Student: The target is a HugZ family protein from Clostridium.

Target sequence: MENLIKNNKTLIISSLDKENNAKISYSPFVYMNNKLYIYISKVAEHYNNILNNGNISVMIIEDEKDAKVTFARNRVSFTGKATRIEDDEEIFSEFSKKQGENIMNMLRKMDFNIFEIVIEKGRYVEGFGKAFDIRNENNELILEHVKLDKNHSN

Starting nanobody, numbered sequentially: QVQLVESGGGLVQAGASLRLSCAASGSVFRVKNALFGWYRQAPGKQRELVAAITNKRGDTNYADSVKGRFTISRDRAKNMVYLQMNSLKPEDTAVYYCNFLEITRGGFPDSWGQGTQVTVSS

The two are predicted to dock like this:
Amino acid sequence: MENLIKNNKTLIISSLDKENNAKISYSPFVYMNNKLYIYISKVAEHYNNILNNGNISVMIIEDEKDAKVTFARNRVSFTGKATRIEDDEEIFSEFSKKQGENIMNMLRKMDFNIFEIVIEKGRYVEGFGKAFDIRNENNELILEHVKLDKNHSN
Amino acid sequence: QVQLVESGGGLVQAGASLRLSCAASGSVFRVKNALFGWYRQAPGKQRELVAAITNKRGDTNYADSVKGRFTISRDRAKNMVYLQMNSLKPEDTAVYYCNFLEITRGGFPDSWGQGTQVTVSS
Repeated sequence: MENLIKNNKTLIISSLDKENNAKISYSPFVYMNNKLYIYISKVAEHYNNILNNGNISVMIIEDEKDAKVTFARNRVSFTGKATRIEDDEEIFSEFSKKQGENIMNMLRKMDFNIFEIVIEKGRYVEGFGKAFDIRNENNELILEHVKLDKNHSN
Repeated sequence: QVQLVESGGGLVQAGASLRLSCAASGSVFRVKNALFGWYRQAPGKQRELVAAITNKRGDTNYADSVKGRFTISRDRAKNMVYLQMNSLKPEDTAVYYCNFLEITRGGFPDSWGQGTQVTVSS
């Protein structure tokens, strides 16, 4: 899981619009202190979606070109609660390390806000046939191996 | 999709100046939530952001390696973005690319030019 998070600069977001239609988007992200942080423009549709309904899902998935088996790409999904927060220099330092200092300095001069995602649960799939359920206990993520039935591959 | 064409590259001696130009198609300066960037890529290295300018306020940012030597500017009437490069060094040798990045309701679409070669000889 940690390598998948480290090697990806953006995550995919599922959010609901005001009519409860599912919407897909993506954002630069950082992972720190067992939480996710995303950096969202005020003009983007997902900004208002997430602000109005912070119950979202996210996915981090390896690039298709890097996968040994395209239908079994390494991936993690999280369900969580997203909340807009004030600017925070420690979080921006992590964004700068991950995304690049110059580009982050430019984005900070535009209409962007940080959203904090408190993870509620998730699922991690590593390699061929390894799956883990993720739960949050007191801001600690616990991975539990999913017992797969014989003759089933997911 | 915005099309970008760079020009003004060439072979120069160390200490010389060059001005790169980026001609953009369409009404690029009407897009308030956007920025132009100059990137460069030397052989065997990753593409790096050198200078950027926002459409809305004209705020600029520079890589430390070029601060005080390079200046990004724009001409809205001619639909152009420029990179003035002064006091060129051999380490500035690279292909230089113009990038236009939009911040839209649906994502961060960008457009790239084909690039222009800058070679600085010692």

Tutor: All structures and effects here come from a prediction model, and no binding has been measured.

Student: What do N33S and L35F in the binder's CDR1 do, together with R57N in CDR2?

Tutor: Predicted affinity increases. The starting design has no reliable placement on the target, whereas this variant settles into one. Binder S33 rests against target V43, and binder F35 against target I103, M106 and M110, while binder N57 finds no consistent partner. A broad aromatic ring plausibly covers that nonpolar patch better than leucine, though the swaps arrive together and none can take sole credit. This becomes the parent sequence.

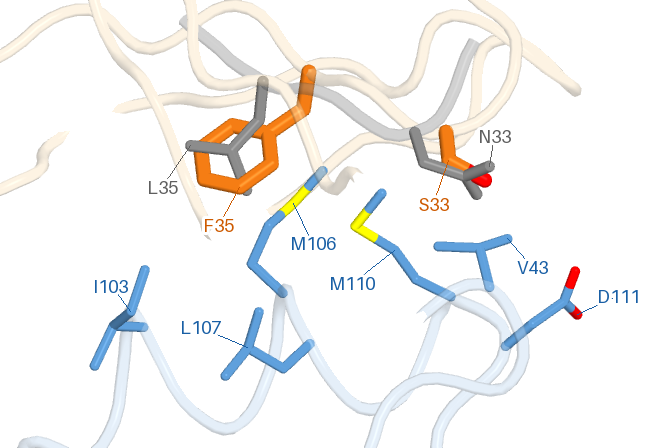
L35F and N33S near target V43, I103, M106 and M110, with old side chains gray, new ones orange and target residues blue. Here and below, any dashes link polar atoms that lie close in one sampled model; the description keeps to bonds found in a majority of the models.

Student: What about S33R, F35L and K56M?

Tutor: These are predicted to be strongly deleterious, and the binder's position becomes uncertain. Arginine puts a long, charged chain beside target V43, leucine removes the ring from the nonpolar patch, and methionine cannot keep CDR2 K56's salt bridge to target D111. Any of these could contribute.

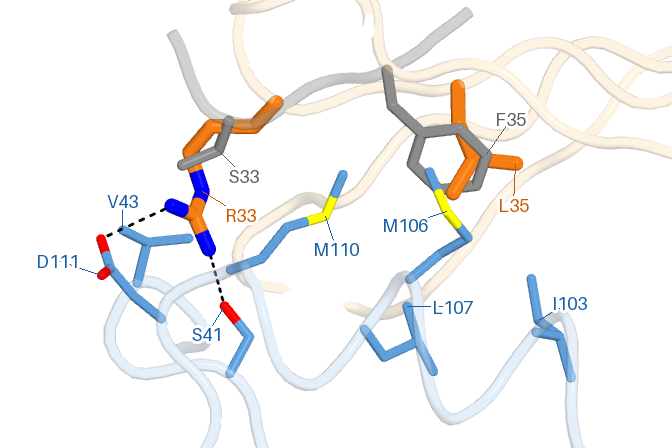
F35L and S33R beside target V43, I103, M106 and M110.

Student: And A52V, I53T and D59T, all in CDR2?

Tutor: Predicted affinity decreases sharply, with no dependable pose. In the parent, binder A52 sits against target M106, so a branched valine may crowd it. Binder I53 only grazes that methionine, and binder D59 grazes it and target K109, so their contacts explain little.

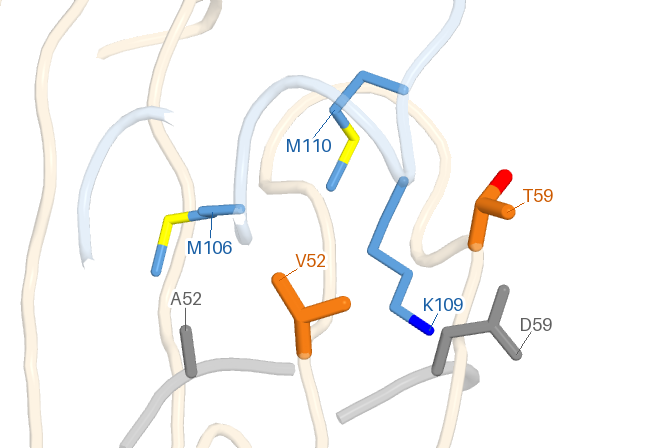
A52V and D59T near target M106, K109 and M110.

Student: Suppose the binder gets A34V, F35I and, in CDR3, I103L?

Tutor: A large decrease in affinity is predicted, and the docking is again unresolved. Binder A34 only brushes target M110, but binder F35 lies on the nonpolar patch and binder I103 meets target V43, M110 and F112. All the replacements are hydrophobic, which suggests that shape matters as well as greasiness.

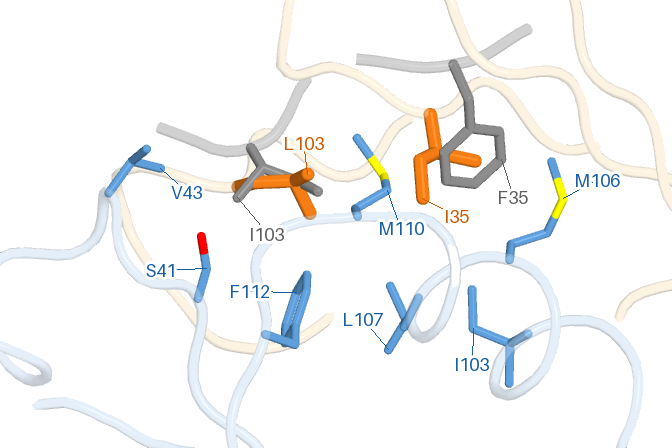
I103L and F35I among target V43, I103, M106, M110 and F112.

Student: How do S33N, F35L and R105K fare?

Tutor: They are predicted to be highly deleterious, leaving no clear binding mode. Binder positions 33 and 35 revert to their starting residues, perhaps undoing the fit around target V43 and M106. R105, in CDR3, hydrogen bonds to target E45 backbone to backbone, which lysine could in principle also do.

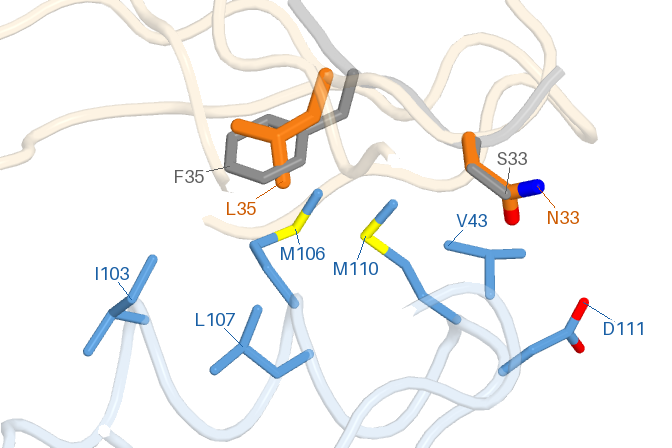
F35L and S33N next to target V43, I103, M106 and M110.

Student: What if S33N comes with I103A and F108N?

Tutor: Predicted affinity decreases, and no pose stands out. Binder I103 and F108 both lean on target F112 in the parent. A short alanine and a polar asparagine would probably cover that ring poorly, while the swap at binder position 33 alters the contact with target V43.

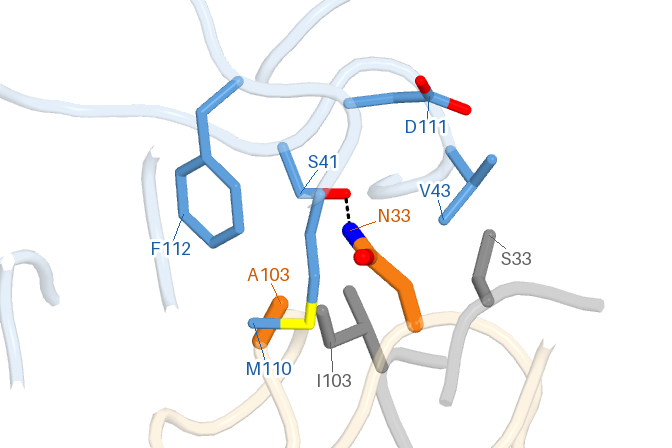
I103A and S33N near target V43, M110 and F112.

Student: What happens with I53L, T104G and F108Y?

Tutor: The predicted effect is severely deleterious, without a trustworthy pose. Binder I53 has only slight contact with target M106, as does binder T104 with target V43 and A44. Glycine may loosen CDR3, and tyrosine adds a hydroxyl to the ring lying against target F112, where it might lack a partner.

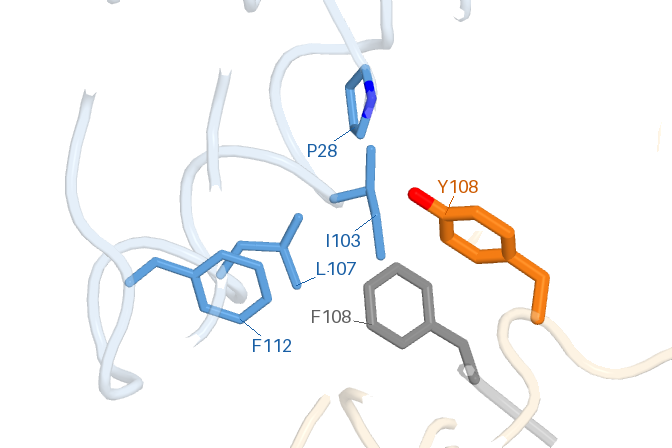
F108Y laid onto the parent's pose, near target P28, I103, L107 and F112.

Student: And S33D, D59W and I103L?

Tutor: Predicted affinity decreases steeply, and the binder has no settled position. Aspartate brings charge next to nonpolar target V43, tryptophan adds bulk at the edge of target M106 and K109, and leucine reshapes the contact with target F112. Their effects cannot be separated.

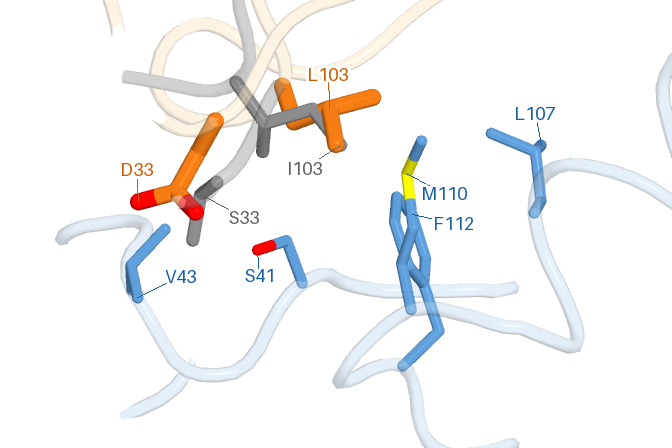
I103L and S33D beside target V43, M110 and F112.

Student: What do A34F, K56Y and N61T do?

Tutor: Together they are predicted to be very deleterious, with the placement left in doubt. Phenylalanine may be too large where binder A34 skims target M110, and tyrosine gives up the salt bridge to target D111. Threonine shortens the reach of CDR2 N61, which lightly contacts target N102, N105, M106 and K109.

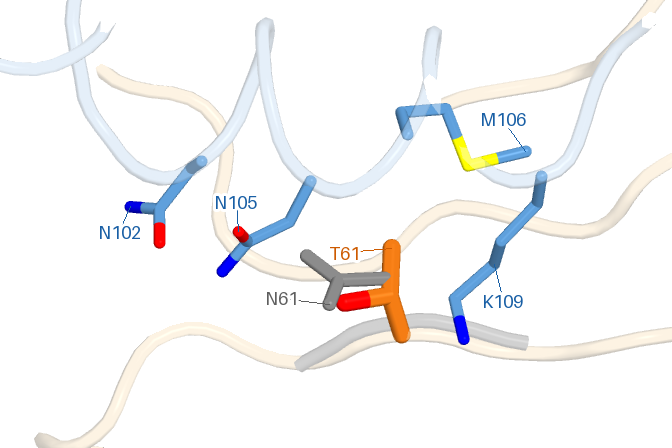
N61T laid onto the parent's pose, near target N102, N105, M106 and K109.

Student: How about V28A in CDR1, with P109V and D110A in CDR3?

Tutor: Predicted affinity increases greatly. None of these binder positions holds a lasting target contact before or after, so direct contacts do not explain it. Elsewhere, binder N61 gains hydrogen bonds to target N102 and N105, and binder F108 now packs against target L107. Binder K56 loses its salt bridge to target D111, which thus looks dispensable. Removing a proline and a charge may let CDR3 sit differently, but that is an inference. This is the new parent sequence, with the earlier S33, F35 and N57 retained.

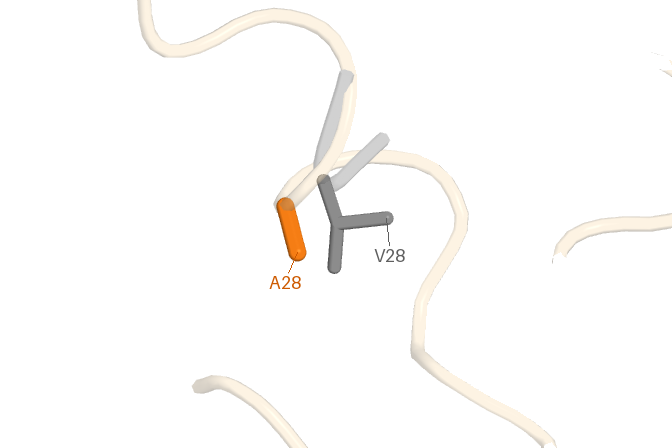
V28A, with no target residue near enough to be drawn.

Student: What comes of I53R, T54K and R105P?

Tutor: A large decrease in affinity is predicted. Binder K54 reaches further than threonine, packing on target K109 and M110 and hydrogen bonding to the K109 backbone, as binder T60 now does too. Binder R53 still only grazes target M106. Proline keeps the backbone bond to target E45 but loses arginine's packing there, and binder N61 lets go of target N105. The added contacts apparently fail to compensate.

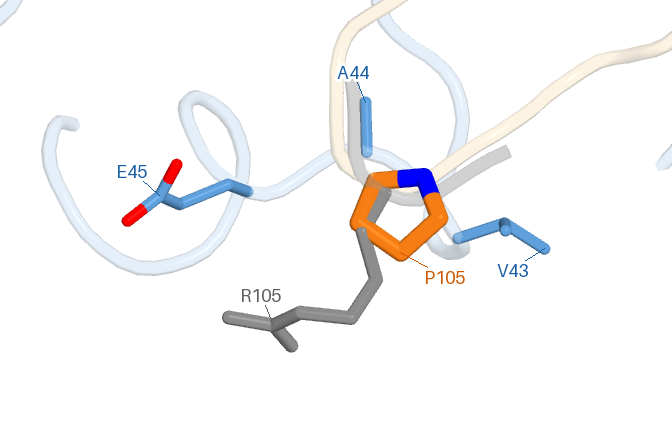
R105P beside target V43, A44 and E45.

Student: And S33V, N61W and T104V?

Tutor: These are predicted to be strongly deleterious. Binder V33 sits more snugly on target V43 and M110, while V104 remains as peripheral as threonine. Binder W61 lies across target N102, N105 and M106 without asparagine's hydrogen bonds, and framework L49 loses contact with target I103. Covering the target's amides may be a poor substitute for pairing with them.

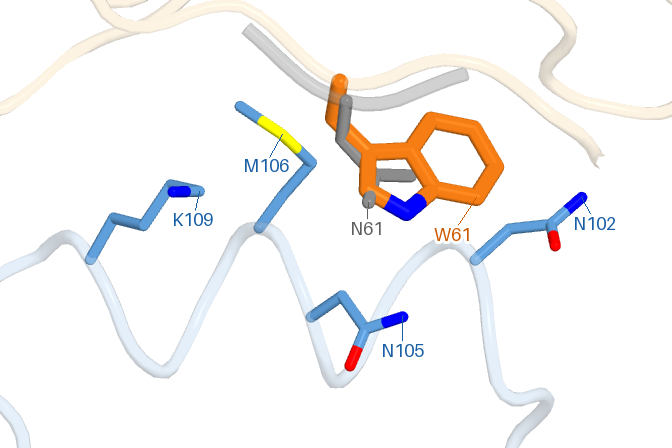
N61W near target N102, N105, M106 and K109.

Student: What do S33N, F35L and R105K do on this parent?

Tutor: Predicted affinity decreases, although this time a pose survives. Binder L35 keeps target M106 but loses target I103 and M110, supporting the idea that the ring spans the patch. Binder K105 retains the backbone bond to target E45 without the packing, and binder N61 loses its bond to target N105. On the other side of the balance, binder N33 packs on target V43, and binder D59 and T60 engage target K109.

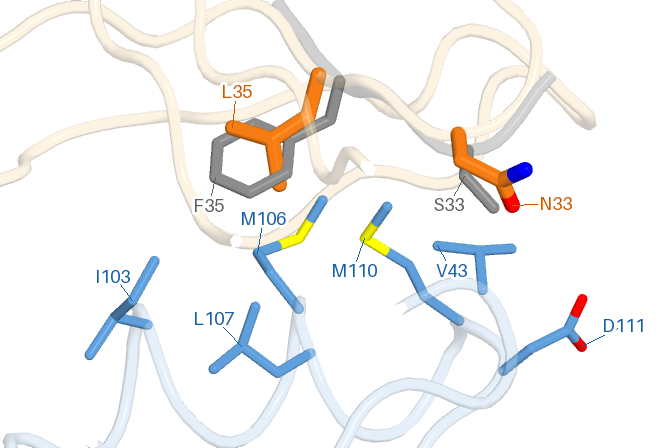
F35L and S33N near target V43, I103, M106 and M110.

Student: How do A34Y, D59I and N61D compare?

Tutor: They are predicted to be markedly deleterious. Binder Y34, despite its size, still only brushes target M110, while binder I59 packs on target K109 and the T60 backbone bonds to it. Binder D61 keeps target M106 but loses the hydrogen bonds to target N102 and N105. Aspartate has asparagine's shape but carries a charge and lacks its donor group, which may account for that loss.

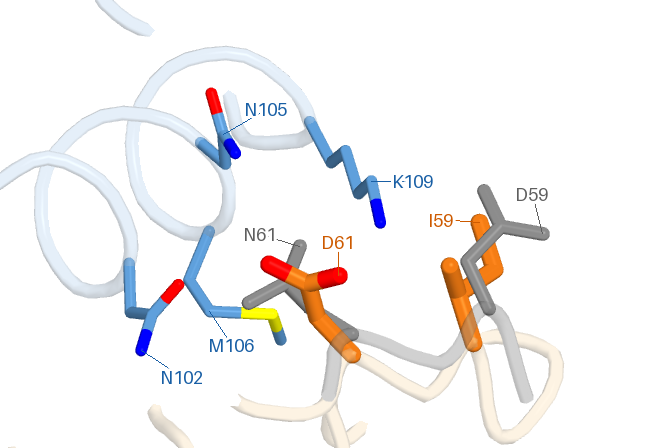
N61D and D59I beside target N102, N105, M106 and K109.

Student: What about I53F, T104D and R105F?

Tutor: Predicted affinity decreases substantially. Binder F53 stays marginal at target M106, and binder D104 grazes target A44 but no longer V43. Binder F105 makes backbone bonds to target E45 and H46 but loses the packing on E45, and binder N61 releases target N102. The salt bridge from binder K56 to target D111 returns, and binder S33 and I103 pack on target V43 and S41 respectively, without rescuing the variant.

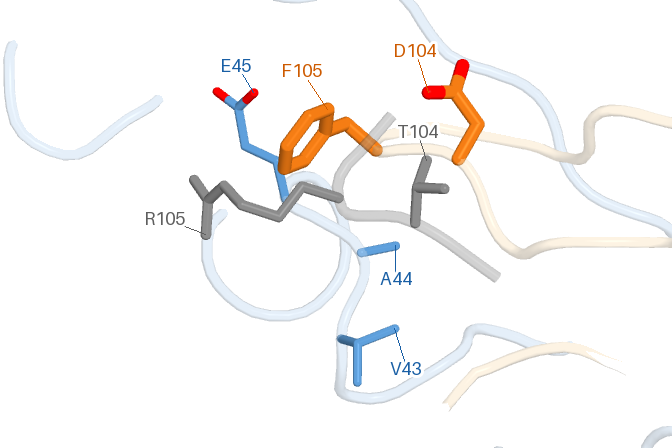
R105F and T104D near target V43, A44 and E45.

Student: Which design comes out best?

Tutor: The one carrying V28A, N33S, L35F, R57N, P109V and D110A. It has a confidently modelled interface and a far higher predicted affinity than the start.

Its sequence is: QVQLVESGGGLVQAGASLRLSCAASGSAFRVKSAFFGWYRQAPGKQRELVAAITNKNGDTNYADSVKGRFTISRDRAKNMVYLQMNSLKPEDTAVYYCNFLEITRGGFVASWGQGTQVTVSS

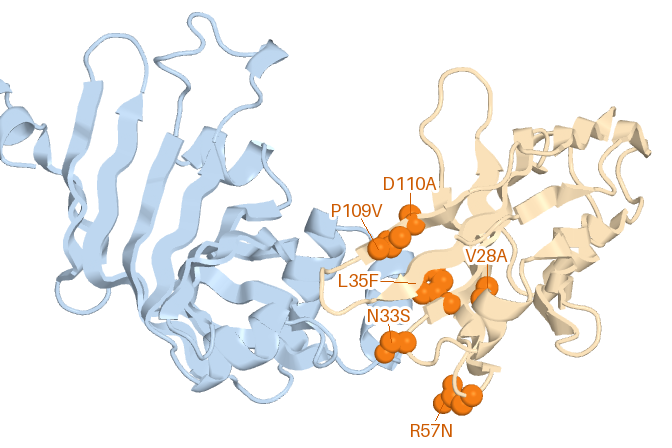
The final complex, with the target pale blue, the binder pale orange and side chains that differ from the start as orange spheres.

Student: So what does this target want from a binder?

Tutor: The predictions favor well-shaped hydrophobic cover, though no swap appears alone. Binder F35 supplies a ring across target I103, M106 and M110, flanked by a small A52 on target M106 and by L49 on target N102 and I103. From CDR3, a branched I103 meets target M110 and F112, and an aromatic F108 meets target L107 and F112.

At the polar edges, they favor a neutral amide at binder position 61 for target N102 and N105, and arginine at binder position 105, which both packs on target E45 and bonds to its backbone. Binder D64 sits near the like-charged target E101, but no variant changes it.

The predictions favor keeping serine at binder position 33, and valine and alanine at 109 and 110. They argue against shrinking binder F35, reshaping binder I103, or trading binder N61's hydrogen bonds for contacts with target K109 or D111.